# Mutating a minibinder against a Flavobacteriales HMA domain-containing protein

The target was an HMA domain-containing protein from Flavobacteriales, possibly a single domain of it.

Target sequence: MLFSVLTVQSVIGQETSTTITQEEKEELVNATFTVYGNCGMCKKRIEKAALSVDGVKEANWDVETKVLSVKFSDITFGENNYSINTVSEKIAAVGHDTQFNKASKDDYNALPGCCQYDRPENKTEEHNHNHKH

Starting binder sequence: MEAEEAFERAEEIFERIERMAEEAAGDEDRDKYRMMAANAIIVRRRIRRLRARGERDKALEIVRALLRVFEESDGDFDRFFDALPRLLKEMRQ

Nothing was measured at the bench; all structures and effects on binding were computed predictions.

## The faces of binder helices 2 and 4

The first candidate carried M35I, in helix 2, where Met35 lay against target Phe33, Ile84, Asn85 and Phe100. The variant was predicted to engage the target about as strongly as the starting design did, and was not kept. Ile35 touched only target Ile84 and Phe100, and binder Asp31 lost its hold on target Phe33 and Thr34, suggesting that this edge of the site contributed little.

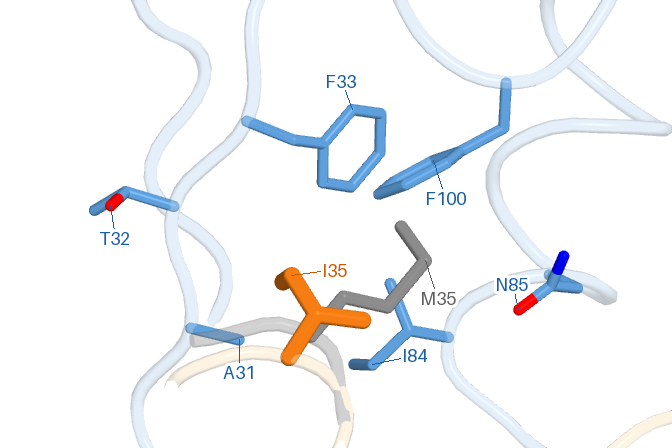
M35I, with the old side chain in gray, the new one in orange, and target residues including Phe33, Ile84, Asn85 and Phe100 in blue. In every panel, a dashed line is a polar contact in that particular model; the discussion ignores those that don't recur across predictions.

R49W/L88N changed both helices. Binder Arg49 had formed a salt bridge with target Asp74 and touched Ile75, while binder Leu88 had rested on target Ser83. The prediction marked this as probably a far worse binder, and it was dropped. The binder shifted, with Trp49 against target Glu79 and Asn88 just grazing target Ser83. Losing the charge pair was a plausible cause, but this candidate did not separate the mutations.

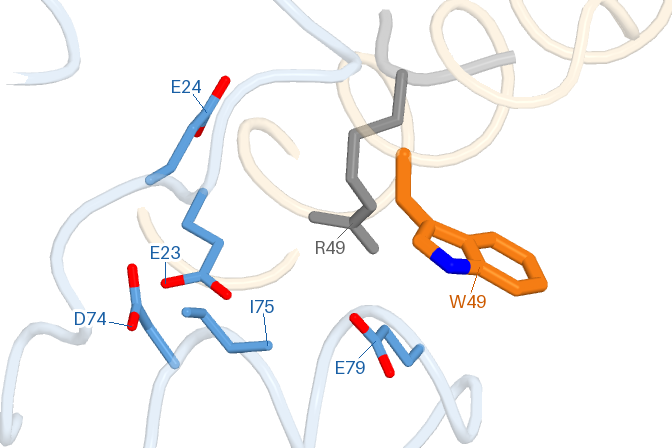
R49W with target Glu23, Glu24, Asp74, Ile75 and Glu79.

A38L/K89F replaced binder Ala38, which touched target Phe72, and binder Lys89, which paired with target Glu89. In predicted binding, the advantage went to the starting design by a wide margin. The pose moved, Leu38 met target Ala31, and Phe89 found no lasting partner. The added bulk, the lost salt bridge or both could have been responsible.

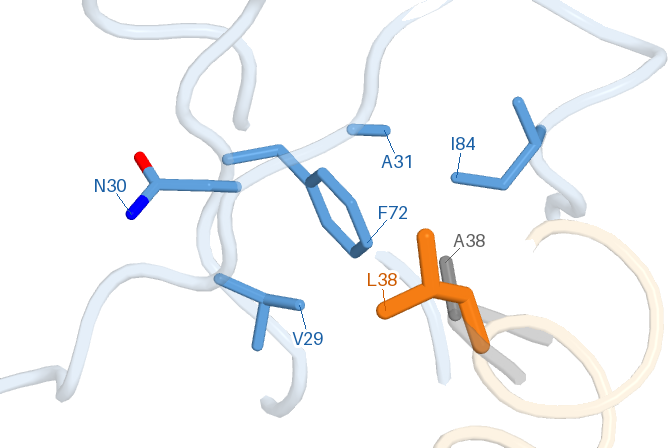
A38L with target Val29, Asn30, Ala31, Phe72 and Ile84.

F70L altered a residue in binder helix 3 that had no regular contact with the target. Against the starting design, it likely lost on computed binding, and was discarded. Leu70 also stayed off the target, while binder Arg92 gained a contact with target Asn81. These contacts did not explain the loss; the phenylalanine may have supported the binder's own fold.

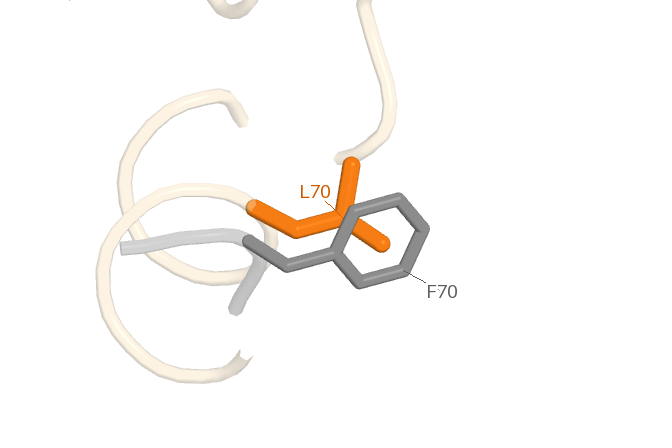
F70L, with no target residue near enough to be drawn.

## Around target Asn81 to Asn85

L88Q put an amide in place of the helix 4 leucine that leaned on target Ser83. This variant was predicted to engage the target more strongly than the starting design did, and became the best design so far. Gln88 kept the Ser83 contact and added a hydrogen bond to the backbone of target Tyr82. Glutamine probably had the reach for a polar group that leucine could not bond to; the shorter asparagine, tried only alongside R49W, had made no such bond. Elsewhere, binder Arg49 gained a hydrogen bond to the backbone of target Asp74, and binder Asp31 let go of target Phe33 and Thr34.

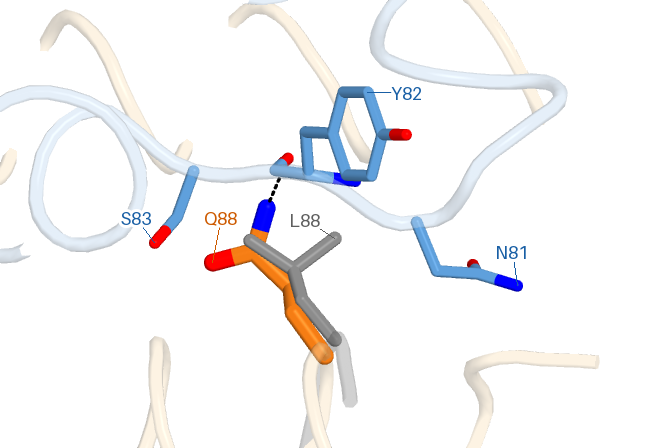
L88Q with target Asn81, Tyr82 and Ser83.

On the L88Q background, P85K replaced the helix 4 proline that sat against target Asn85. It was annotated as a far worse binder by prediction, and was set aside. Lys85 still touched Asn85, but binder Gln88 lost its bond to target Tyr82, and binder Phe81 left target Phe100. A flexible, charged side chain here may have disturbed the seating of helix 4.

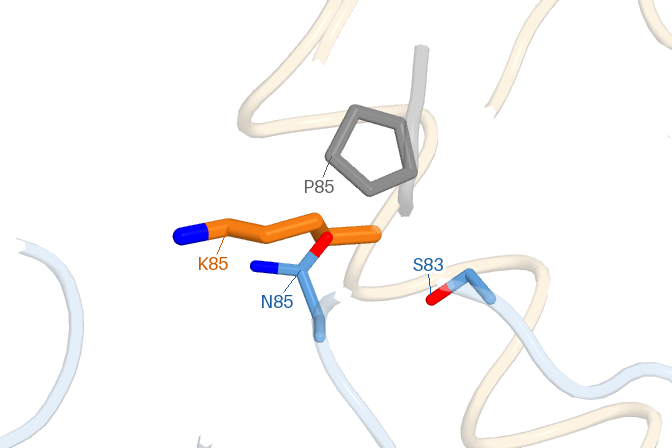
P85K with target Ser83 and Asn85.

## Around target Phe72 to Glu79

R46I/Q88A exchanged two polar binder residues for nonpolar ones. Arg46 had hydrogen-bonded to target Asn81 and the backbone of Gly78, and Gln88 to the backbone of target Tyr82. The modelled binding comparison gave a large advantage to the best design so far. The candidate could not be placed reliably on the target, so its contacts were unknown. Neither new side chain could form hydrogen bonds, which probably mattered, though the share of each was unresolved.

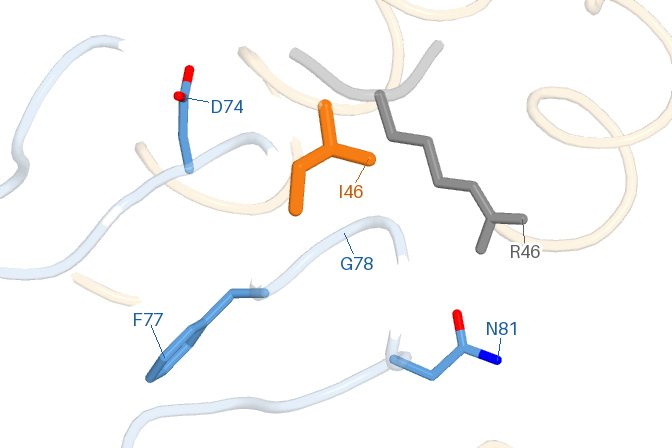
R46I with target Asp74, Phe77, Gly78 and Asn81.

I42D/R53N changed binder Ile42, which nestled against target Phe72 and Phe77, and binder Arg53, which only brushed target Glu79. Against the best design so far, the pair was expected to lose heavily on binding, and was rejected. No dependable pose emerged. Burying a carboxylate against aromatic rings is generally costly, making Asp42 the likelier cause, although it was not tested alone.

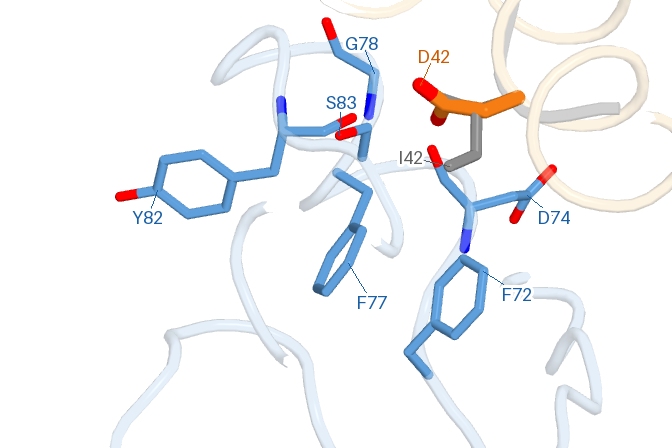
I42D, with the variant laid onto the earlier design's pose, near target residues including Phe72, Asp74 and Phe77.

R49W was then made by itself, at the arginine that touched target Ile75 and held Asp74 through both a salt bridge and a backbone hydrogen bond. The variant was predicted to engage the target far less strongly than the best design so far did. Trp49 again lay against target Glu79 in a shifted pose, and binder Asn39 lost contacts with target Ser83 and Asn85. This mutation was thus sufficient for a large predicted loss, probably because a bulky neutral ring could not replace arginine beside an acidic residue.

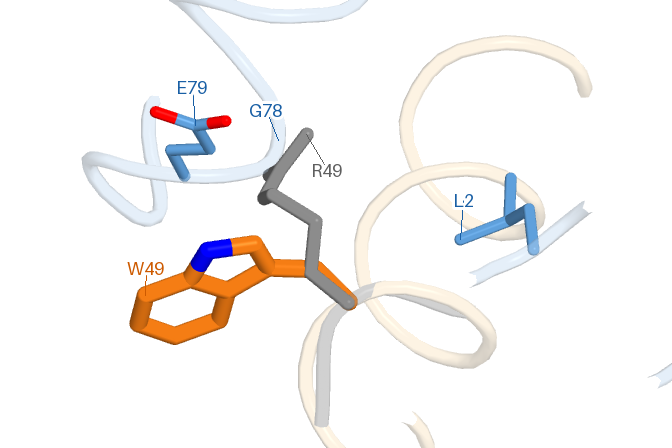
R49W, with the old binder laid onto the new pose, near target Leu2, Gly78 and Glu79.

## Near target Phe100 and Asn81

M35I/R86K combined a change at binder Met35, now touching target Ile84, Asn85 and Phe100, with one at binder Arg86, which had no settled target partner. The prediction marked it as probably a better binder, and both mutations joined L88Q in the best design so far. Ile35 lay against target Ile84 and Phe100, while Lys86 stayed unengaged. Binder Lys89 regained its salt bridge with target Glu89, and binder Asn39 lost its hydrogen bond to target Asn85. The salt bridge may have helped. M35I alone had been neutral, but on a different background, so neither mutation could take sole credit.

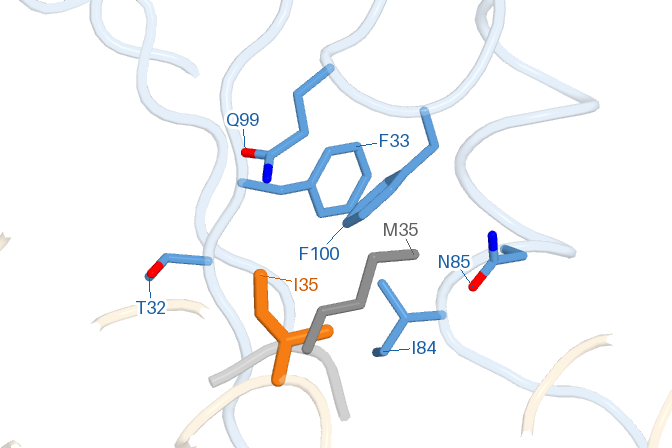
M35I with target residues including Ile84, Asn85, Gln99 and Phe100.

K32W/M91L replaced binder Lys32, which made no persistent target contact, and binder Met91, which touched target Asn81 and bonded to it through its own backbone. On predicted binding, the advantage stayed with the best design so far. Leu91 preserved the Asn81 interactions, and binder Trp32 and Met36 reached target Phe100. However, binder Phe81 came off Phe100 and binder Ile41 off target Val29. The new packing may have displaced more useful packing, though neither mutation was isolated.

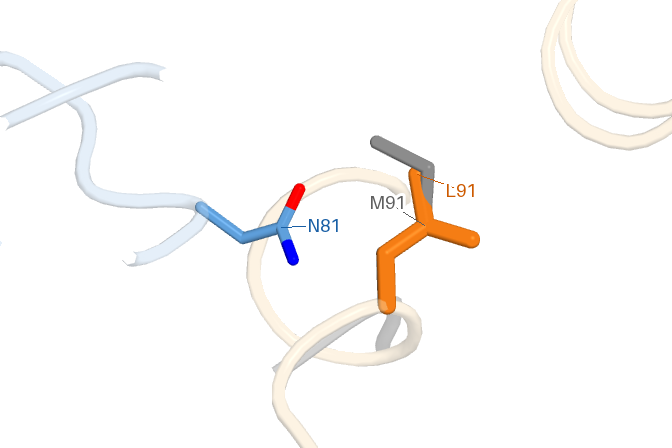
M91L with target Asn81.

## The rim of the interface and nearby surface

I41V/A52G shortened binder Ile41, which touched target Val29, and binder Ala52, which had no stable contact. Against the best design so far, it likely tied on computed binding, and was not adopted. Val41 still reached Val29 and Gly52 remained free of the target, so a smaller hydrophobic residue seemed sufficient at position 41.

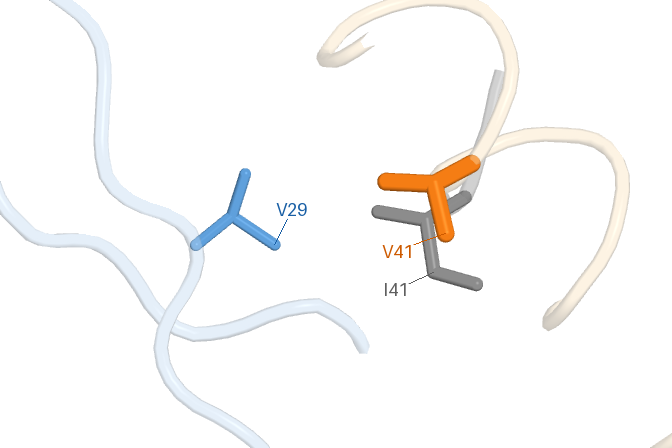
I41V with target Val29.

D82E lengthened an acidic helix 4 residue that did not consistently touch the target. The variant was predicted to engage the target about as strongly as the best design so far did, and Asp82 stayed. Glu82 found no target partner either, consistent with a conservative change outside the contact surface.

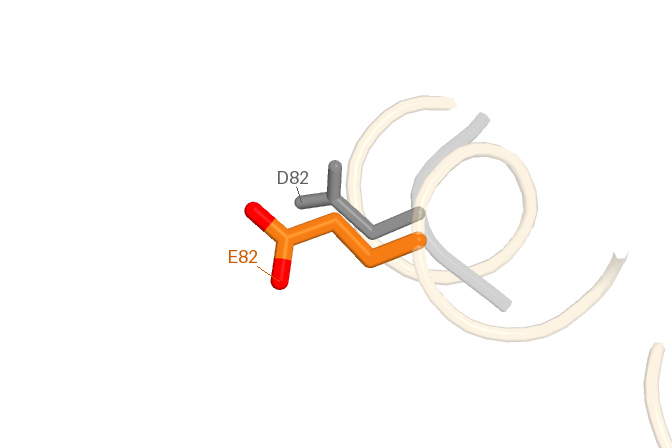
D82E, with no target residue close enough to be shown.

D29N removed the charge from a binder loop residue with no sustained target contact. It was annotated as probably neutral for predicted binding, and was not carried forward. Asn29 likewise stayed clear. Contacts appeared elsewhere, including a salt bridge from binder Arg48 to target Glu23, but brought no evident benefit.

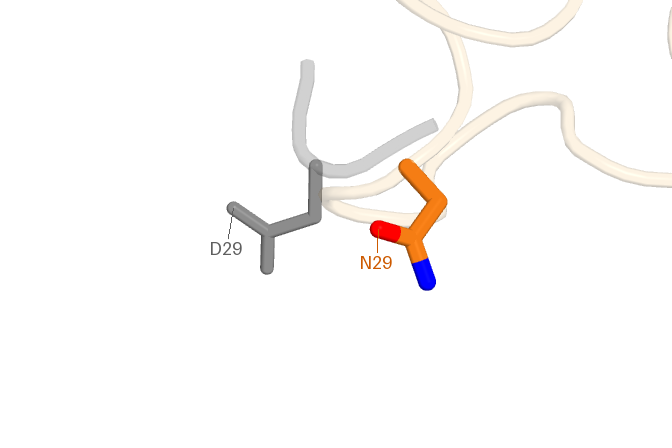
D29N, with no target residue within drawing distance.

R45H replaced a helix 2 arginine that lay along target Glu27 and Asp74 and formed salt bridges with both. The modelled binding comparison with the best design so far was a tie, and Arg45 was retained. His45 hydrogen-bonded to target Asp74, and binder Arg49 picked up a contact with target Glu24. A polar link to Asp74 appeared to be enough at position 45.

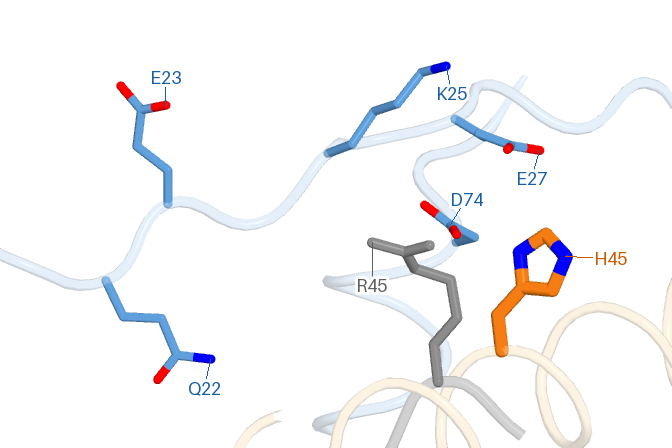
R45H with target residues including Glu23, Glu27 and Asp74.

## Around target Ile84 and Asn85

N39I changed the helix 2 asparagine that fitted against target Ser83 and Ile84 and hydrogen-bonded to the Ile84 backbone. Against the best design so far, it was predicted to lose badly on binding, and was dropped. Its placement on the target was too uncertain to assign contacts. Isoleucine probably left a target backbone group without its partner, and its branched shape may also have fitted poorly.

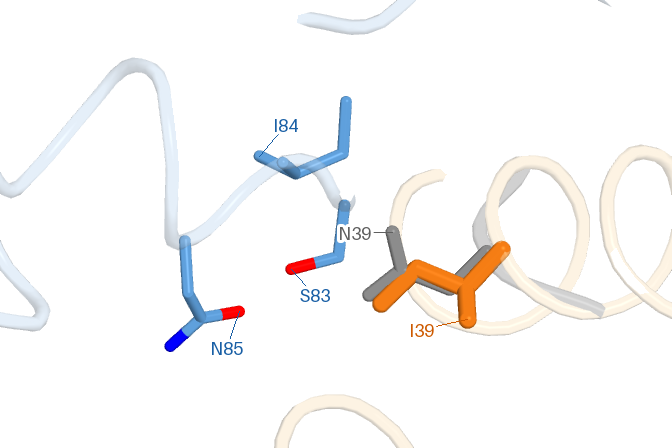
N39I, with the variant laid onto the earlier design's pose, near target Ser83, Ile84 and Asn85.

A38L/P85F enlarged binder Ala38, now only skimming target Val29, Asn30, Ala31, Phe72 and Ile84, and binder Pro85, which rested on target Asn85. The variant was predicted to engage the target about as strongly as the best design so far did, and was not kept. Leu38 met target Ala31 and Ile84, and Phe85 spread over target Asn85, Thr86 and Glu89. Meanwhile, binder Ile41 left target Val29, and binder Arg45 lost packing against target Glu27 and Asp74, so gains and losses may have cancelled. Leucine at 38 and a replacement for proline at 85 were therefore tolerable, at least in this combination.

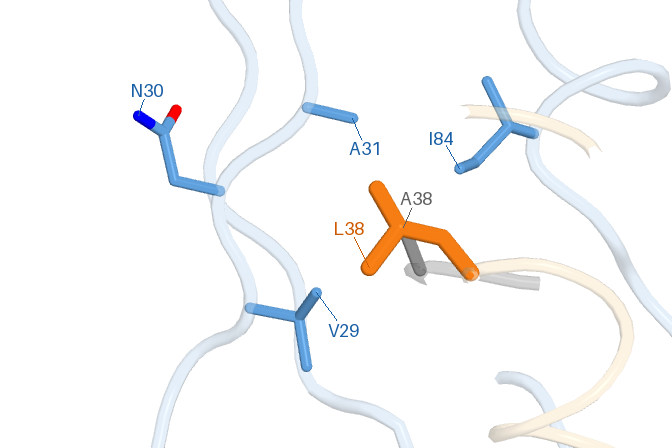
A38L with target Val29, Asn30, Ala31 and Ile84.

## The whole interface

The best design overall carried M35I/R86K/L88Q. It was predicted to bind better than the starting design, and its interface was modelled with confidence.

Final binder sequence: MEAEEAFERAEEIFERIERMAEEAAGDEDRDKYRIMAANAIIVRRRIRRLRARGERDKALEIVRALLRVFEESDGDFDRFFDALPKLQKEMRQ

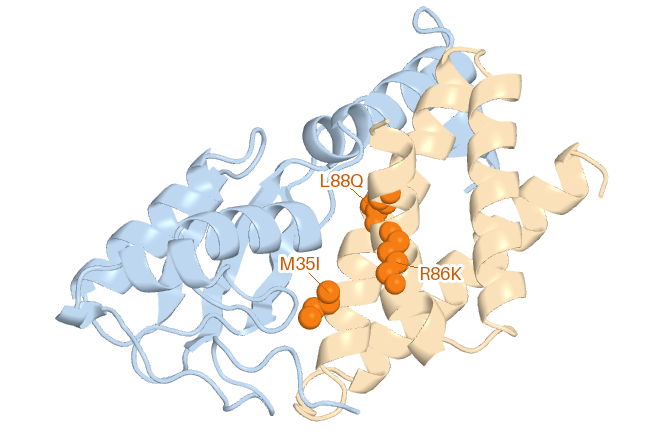
The final complex, with the target in pale blue, the binder in pale orange, and the side chains changed by M35I/R86K/L88Q as orange spheres.

The predictions favored a binder that combined hydrophobic packing with hydrogen bonds to the target's backbone. Single mutations gave the clearest support to three binder residues: Asn39, a small amide bonded to the backbone of target Ile84; Gln88, a longer amide reaching the backbone of target Tyr82; and Arg49, a positive side chain by target Ile75 and the acidic Asp74 and Glu23, although its Asp74 salt bridge was absent from the final model. Paired mutations suggested keeping hydrophobic Ile42 against target Phe72 and Phe77, long polar Arg46 by target Gly78, and positive Lys89 opposite target Glu89.

The predictions allowed more freedom elsewhere on the binder: methionine or isoleucine at 35 against target Ile84 and Phe100, isoleucine or valine at 41, and arginine or histidine at 45. They argued against isoleucine at 39, tryptophan at 49, lysine at 85 and, away from the interface, leucine at 70. With less certainty, they also disfavored a negative charge at 42 and the removal of hydrogen-bonding side chains from 46 and 88 together.